# Fitting a helical minibinder to a grass glutathione transferase

An oily protein surface poses a problem of fit: covering nonpolar side chains is favorable, but any polar group buried along the way gives up water and needs another partner. This site, on a glutathione transferase from the grass family (Poaceae), mixes aliphatic and aromatic residues with scattered amides and lysines, mostly on helices. The binder was a 77-residue miniprotein that met it with two helices.

Target sequence: IGAFDSPFSHRAEVALRLKGVPYELILEELHNKSELLLTSNPVHKKVPCSKPFWLAMWTDGEAQKGFMKEIKENFALLEAQLEGKRFFGGDTIGLVDIAACGFAHWLTVCEEVSGVTLVTAKEFPRLCRWAKEYASDEKVRACLPDRAQMLAHFTANKEMFMAMAKSMLPK

Starting binder: SSKEEMMEEAMEEMEEMLEILDALIEEVDEKMEEIKDDEDGEEEYEELMELKLILILLQFNVEFHFMQTMTHINNNH

A model of the two together, with the target as the first chain:
């Protein structure tokens, strides 16, 4: 996977700076687990529609509402874990925070382009506060891609994201 | 075209990664269910919950990564 301005590249760089978490080890373990799971669990090879972010962000109507409900169950788990904490790691950025980099930076770009709001301060006040604090940390900020450039790229490709989301819908 | 082929390959890769993460989350959920009533299992349950959160967050990052990948393919080819 190309690593330039992706969340994977950001996560690896932050991990090396803060905790030294071996990004390559995580990817290698996921690859090894996938081969074992697919061979030992004969559940259908056809991929279920498990792209709730893409579908919630880039579809509309009743279908969108269902995807939003599904993804918000995951947001609720994250929100609960932030009770009484500045970061998921407590007072400092930990492994869960690094894994959550998408909320801090990429999600808000997608919301601005699509006009869809998934993470509101009314429903998820802790996640919203967390996202601002994560993105504002000096070490994290040095690793984040340029927001304006990312916004321009996503805006230019909005119709492509919508078309791909539509092609993923069940008929 | 080469652009369409690259996008199809990226989509297949994303779907494979998301399927793997779904399977890992299900495995974690099954283990959490097995031990949730075990009086000595509270620390393991919390470790499994942390792993589940990381796996869920990796799924989000996979989707964002491939959205960005698609923009690069579309803009550069």
């Amino acid at each position: 996977i190309g690593a330039f301005d992706s969340p994977f590249s950001h996560r690896a760089e932050v991990a090396l700076r803060l905790k030294g978490v071996p990004y390559e080890l995580i990817l290698e373990e996921l690859h090894n687990k996938s081969e074992l799971l697919l061979t030992s669990n004969p559940v259908h090879k056809k991929v279920p529609c498990s792209k709730p972010f893409w579908l919630a962000m880039w579809t509309d109507g009743e279908a969108q509402k269902g995807f939003m409900k599904e993804i918000k169950e995951n947001f609720a788990l994250l929100e609960a874990q932030l009770e009484g904490k500045r970061f998921f790691g407590g007072d400092t950025i930990g492994l869960v925070d690094i894994a959550a980099c998408g909320f801090a930076h990429w999600l808000t770009v997608c919301e601005e382009v699509s006009g869809v709001t998934l993470v509101t301060a009314k429903e998820f006040p802790r996640l919203c506060r967390w996202a601002k604090e994560y993105a504002s940390d000096e070490k994290v900020r040095a690793c984040l891609p340029d927001r304006a450039q990312m916004l321009a790229h996503f805006t230019a490709n909005k119709e492509m994201f919508m078309a791909m989301a539509k092609s993923m819908l069940p008929k | 075209s080469s652009k369409e082929e690259m996008m199809e390959e990226a989509m297949e890769e994303m779907e494979e990664m998301l399927e793997i993460l779904d399977a890992l989350i299900e495995e974690v959920d099954e283990k959490m269910e097995e031990i949730k009533d075990d009086e000595d299992g509270e620390e393991e349950y919390e470790e499994l919950m942390e792993l589940k959160l990381i796996l869920i967050l990796l799924q989000f990052n996979v989707e964002f990564h491939f959205m960005q990948t698609m923009t690069h393919i579309n803009n550069n080819h």

All structures and binding outcomes here were computed, and none was measured. Each variant was made from the best design so far, the working design, and compared with it.

1. L57R replaced a leucine on the binder's second helix that lay against target L78, A99 and A100. The modelled interface deteriorated sharply, and no reliable pose emerged. A long, charged side chain probably could not be accommodated in this nonpolar patch.

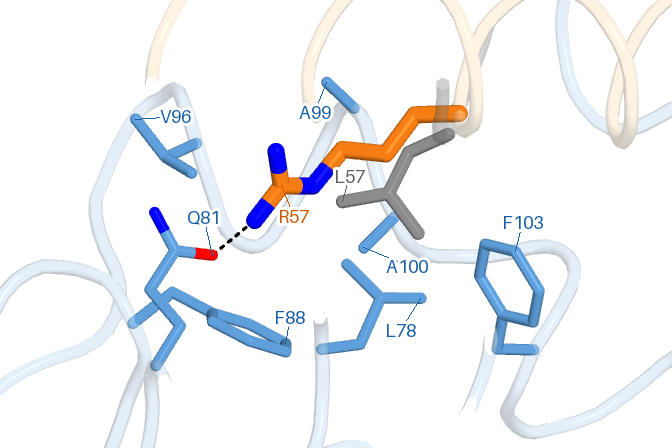
L57R near target L78, A99 and A100, with the old side chain in gray, the new one in orange and target residues in blue. Throughout, dashed lines are the polar contacts of just the one model drawn; the discussion ignores those that don't recur across predictions.

2. M49Y changed a second-helix methionine that only grazed target Q81. Predicted affinity held steady. The tyrosine made fuller contact with that glutamine, but covering a polar residue at the edge apparently added little.

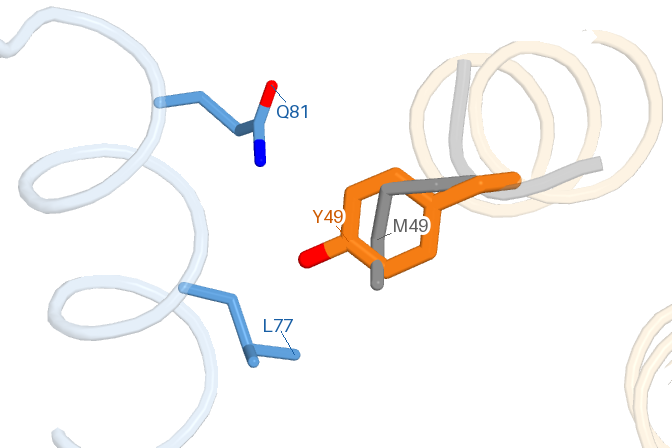
M49Y beside target L77 and Q81.

3. I56E put an acid in place of an isoleucine resting on target N74. It was predicted to be very harmful. The glutamate found no lasting contact, and binder L53 lost target L77. This spot likely needs nonpolar bulk, even though its neighbor is an amide.

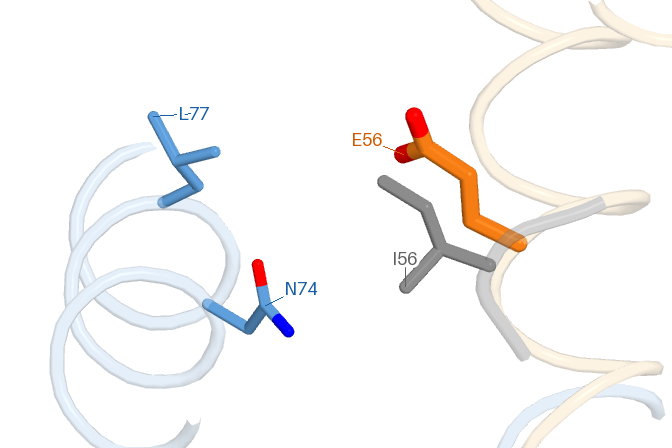
I56E beside target N74 and L77.

4. K52V/L53F/E63V altered three second-helix residues. Binder K52 had brushed target L77, and binder L53 had lain against target L77, L78 and Q81. Binder E63 had touched target K51 and F53 and hydrogen-bonded to the backbone of target F53 and W54. Predicted affinity fell steeply, leaving no trustworthy pose. Valine cannot make those side-chain hydrogen bonds, a plausible cause, though the blame could be shared.

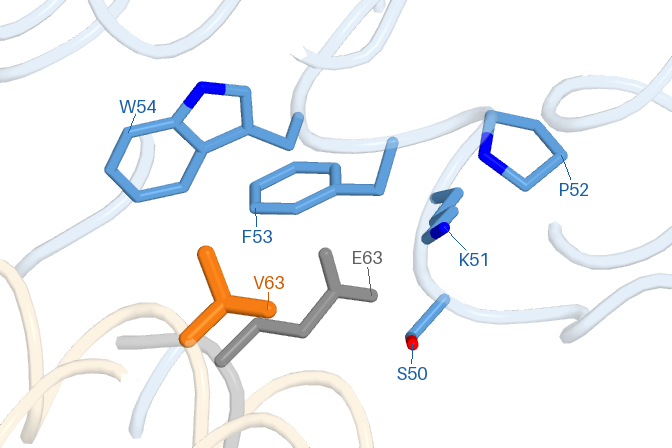
E63V beside target K51, F53 and W54.

5. E50V swapped out a glutamate that leaned on target V96. The substitution was predicted to be harmless. The shorter valine scarcely reached that residue, suggesting that neither the contact nor the acid mattered much.

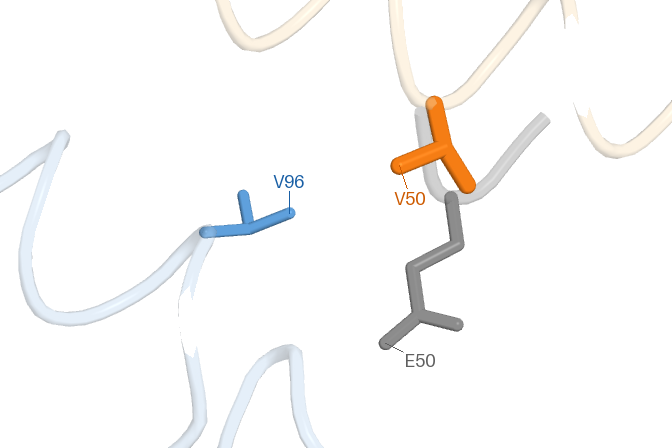
E50V beside target V96.

6. F60M/F66L/M67I reworked the middle of the second helix. Binder F60 had sat among target F53, I71, F75 and F103, binder F66 had skimmed target W54, and binder M67 had met target W54, F154 and F161. The modelled interface deteriorated greatly. The pose shifted, with the new methionine missing target I71 and F75, the isoleucine missing target F154, and the leucine touching target K51. Poorer filling of this aromatic region is a likely explanation, but no single substitution was isolated.

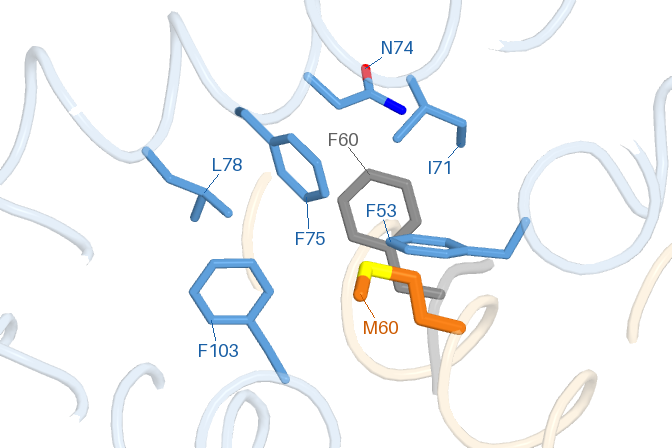
F60M among target F53, I71, F75 and F103.

7. Q68M replaced a glutamine lying against target F154. Predicted affinity was essentially unchanged. Methionine touched the same ring, so the contact seemed to need only a side chain of similar length.

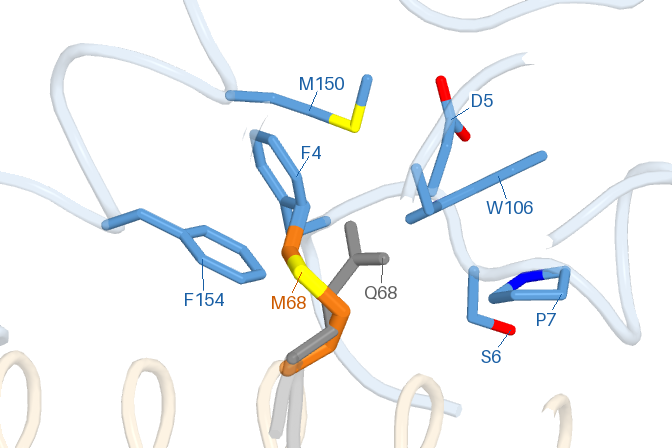
Q68M near target W106, M150 and F154.

8. E63Q removed the charge from the glutamate that hydrogen-bonded to the backbone of target F53 and W54. The modelled interface was about as good as before. Glutamine preserved the bonds, probably because its carbonyl oxygen can also accept them from backbone NH groups. The charge itself appeared dispensable.

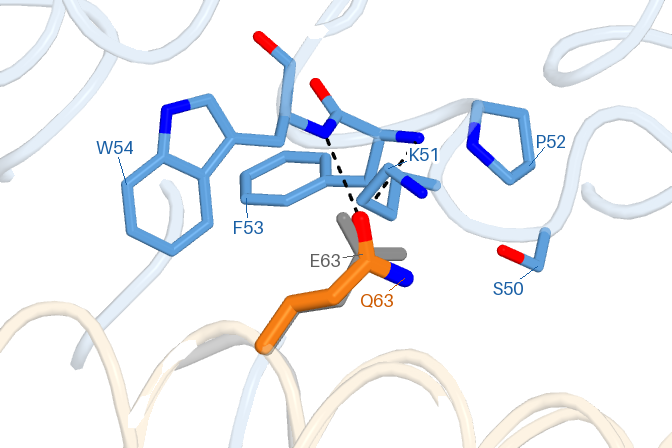
E63Q beside target K51, F53 and W54.

9. F60H exchanged the phenyl ring enclosed by target F53, I71, F75 and F103 for an imidazole. Predicted affinity fell. Histidine retained target I71 and F103 and hydrogen-bonded to target N74, but lost target F53 and F75. The new bond apparently could not repay the cost of a smaller, more polar ring in an oily pocket.

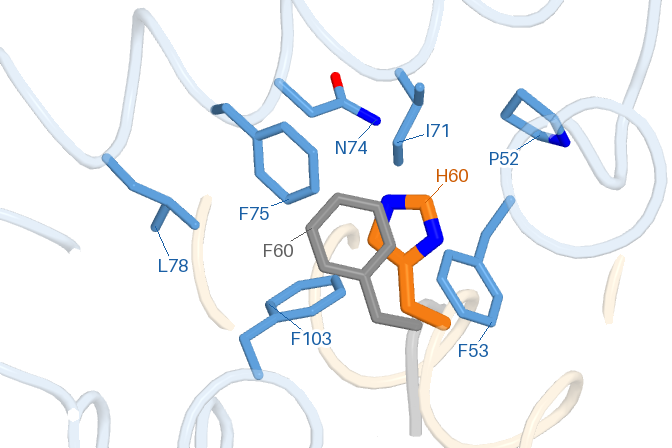
F60H among target F53, I71, N74, F75 and F103.

10. E15Y replaced a first-helix glutamate that formed a salt bridge with target K51. The effect was predicted to be neutral. Tyrosine lay against the lysine without the charge pairing, so either the bridge was worth little or the ring compensated.

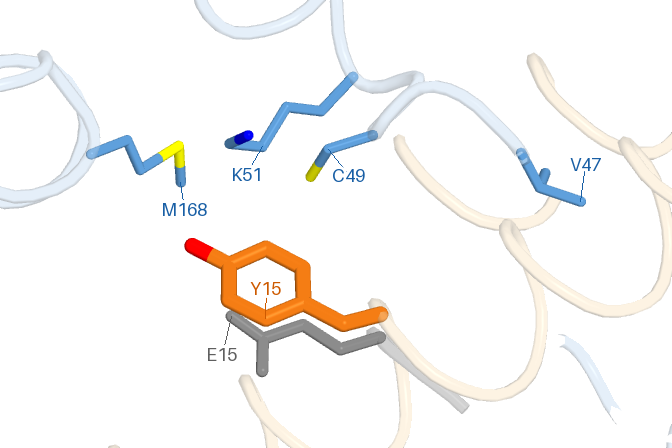
E15Y near target C49 and K51.

11. K52V, this time alone, changed the lysine that brushed target L77. It was predicted to be harmful, though less so than variant 4. Valine brushed the same leucine, so the local contacts did not explain the loss. Its weaker preference for helices may have contributed.

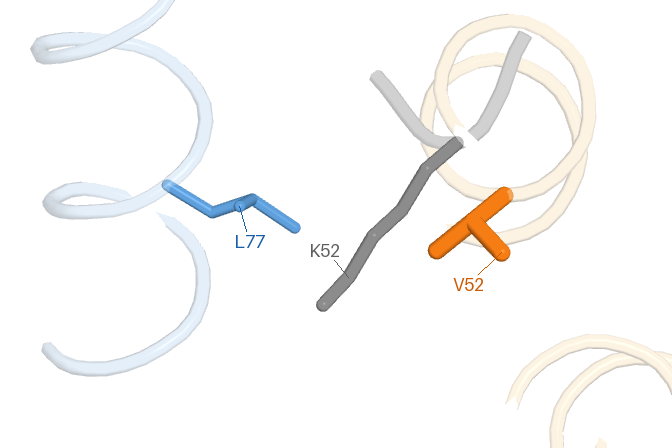
K52V beside target L77.

12. I56L/L57I/N74D changed the binder's isoleucine against target N74, its leucine against target L78, A99 and A100, and its own N74, which hydrogen-bonded to target N157 and touched target M160. The modelled interface deteriorated. Both aliphatic replacements kept their partners, whereas the aspartate lost the hydrogen bond and nearly all contact. That made N74D a suspect, although the other substitutions could have contributed.

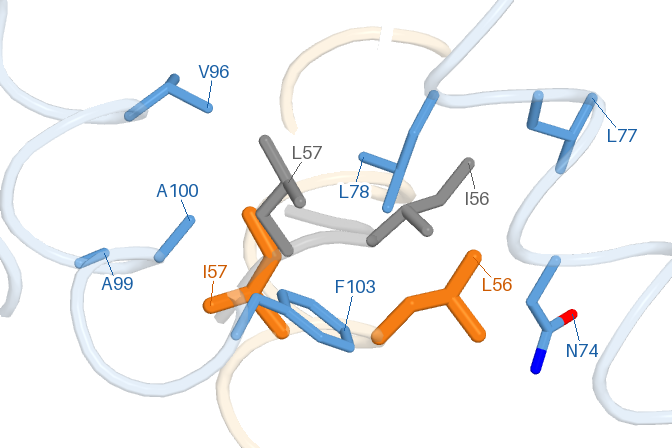
L57I and I56L near target N74, L78, A99 and A100.

13. N75E lengthened and charged a residue near the binder's C-terminus that hydrogen-bonded to target N157. Predicted affinity rose, and this variant became the working design. Glutamate kept that bond while also touching and hydrogen-bonding to target H153, which binder T71 now contacted too. The extra reach probably let it engage both polar residues.

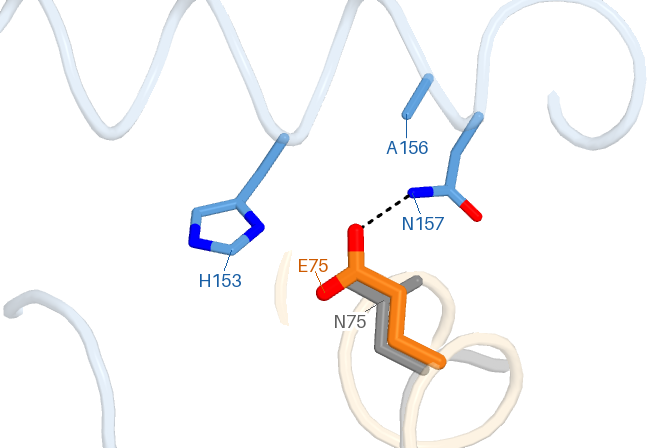
N75E beside target H153 and N157.

14. I56L, now by itself, replaced the isoleucine on target N74 with its isomer. It was predicted to be harmless, but brought no gain and was not kept. Leucine made the same contact. Together with variant 3, this suggested that nonpolar character mattered more here than branching.

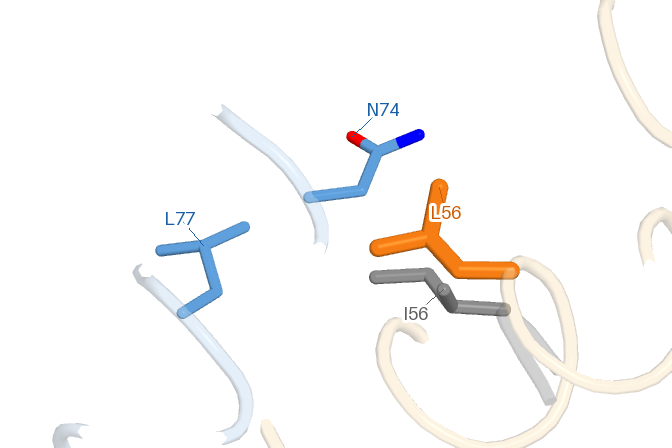
I56L beside target N74 and L77.

15. M17K/Q59K/M70L spanned both helices. Binder M17 had grazed target F8, binder Q59 had no stable partner, and binder M70 had touched target M160 and M164. The modelled interface improved, and all three were carried forward. In a shifted pose, binder K17 made no steady contact, binder K59 hydrogen-bonded to the backbone of target S50, and binder L70 added target W54 and F161 to the methionine's partners. The new bond and fuller nonpolar packing were both plausible contributors, but their effects were not separated.

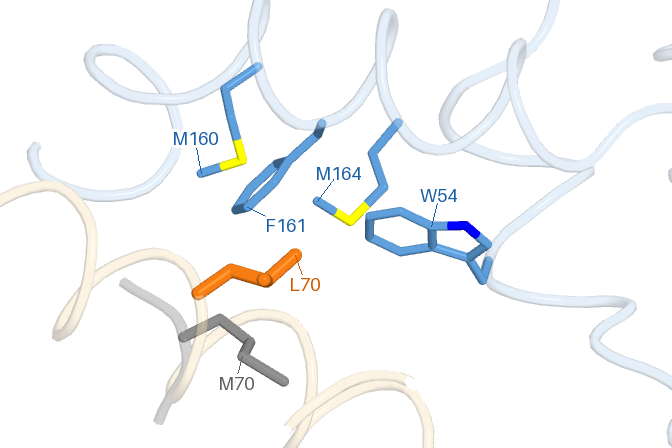
M70L among target W54, M160, F161 and M164.

16. D22N/E50R/L53Y began from an aspartate that touched target V47 and hydrogen-bonded to the backbone of target S50, a glutamate on target V96, and a leucine on target L77, L78 and Q81. The combination was predicted to be harmful. The pose moved: the asparagine lost the backbone bond, the arginine found no stable partner, and the tyrosine reached target F88 and V96 but left target L77. Binder K59 also lost its bond to target S50. A weakened grip on that loop may explain the decline, though the responsible substitution remained unclear.

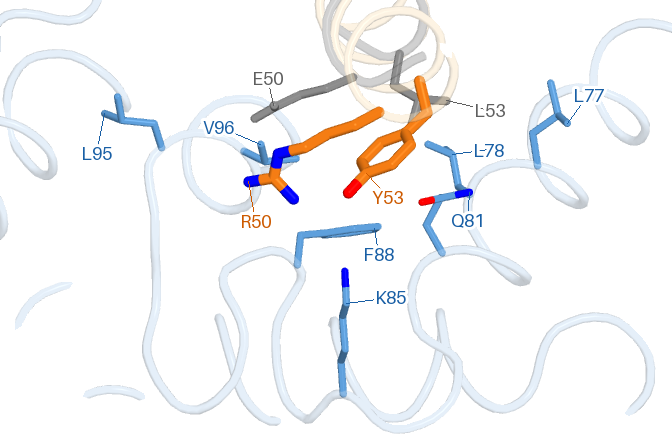
L53Y and E50R near target L77, L78, Q81, F88 and V96.

17. E15D shortened the glutamate that now touched target C49 and K51 and formed a salt bridge with the lysine. Predicted affinity stayed level. Aspartate kept the bridge and the cysteine contact. As with the earlier tyrosine, the position seemed accommodating.

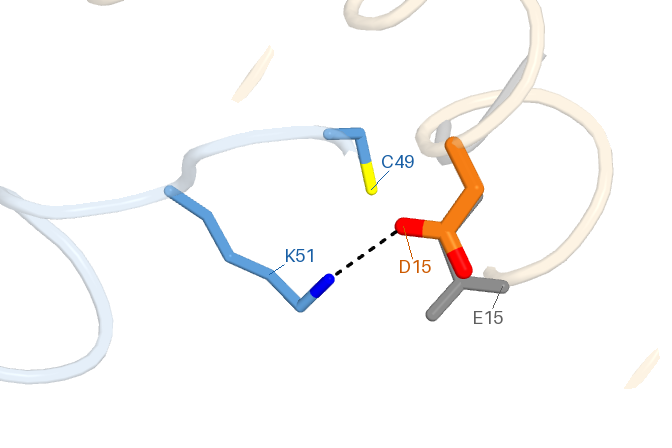
E15D beside target C49 and K51.

18. E27M replaced a first-helix glutamate that just reached target L37. The modelled interface neither improved nor deteriorated appreciably. Methionine settled against the leucine, but binder F60 lost target I71 and N74, perhaps offsetting any benefit.

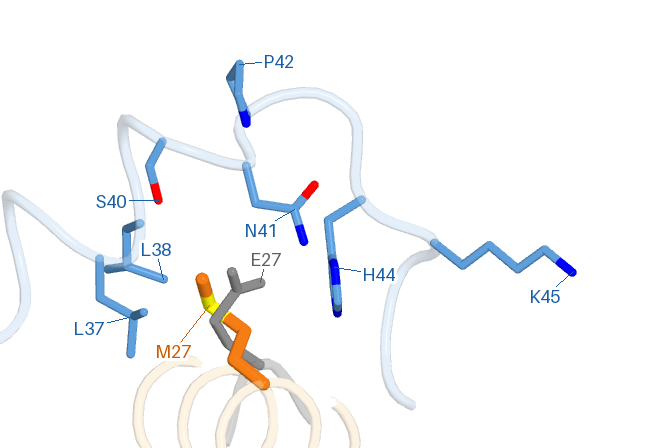
E27M near target L37, S40 and N41.

The best design overall was variant 15, carrying M17K/Q59K/M70L/N75E. Its modelled interface was much better than that of the starting binder and was predicted with confidence.

Final binder: SSKEEMMEEAMEEMEEKLEILDALIEEVDEKMEEIKDDEDGEEEYEELMELKLILILLKFNVEFHFMQTLTHINENH

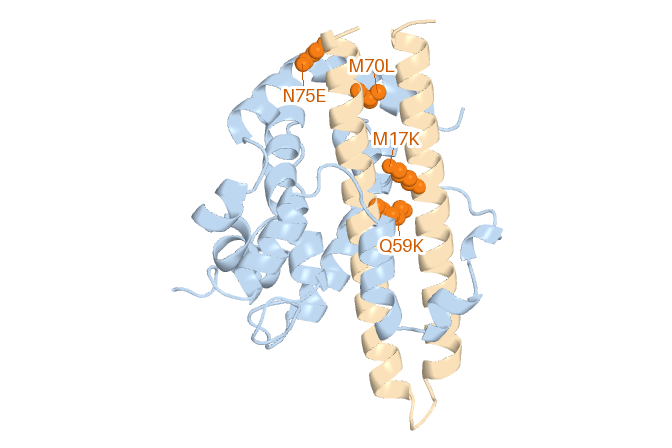
The final complex, with the target in pale blue, the binder in pale orange and side chains that differ from the start as orange spheres.

For this target, the predictions favor a nonpolar core on the binder's second helix: leucine at 57 against target L78, A99 and A100, phenylalanine at 60 among target F53, F75 and F103, and isoleucine or leucine at 56. Binder L53, F64, F66, M67 and L70 extended that surface in the final model, although none was tested alone.

Around the core, they favor well-placed hydrogen bonds: glutamate or glutamine at binder 63 for the backbone of target F53 and W54, and glutamate at binder 75 for target H153 and N157. Binder D22 and K59, bonded to the backbone of target S50, and binder N74, bonded to target N157, also look worth keeping, on evidence from combined substitutions only.

The predictions argue against arginine at binder 57, glutamate at 56, histidine at 60 and valine at 52. Binder positions 15, 27, 49, 50 and 68 tolerated the single substitutions tried, but making them more hydrophobic brought no predicted gain.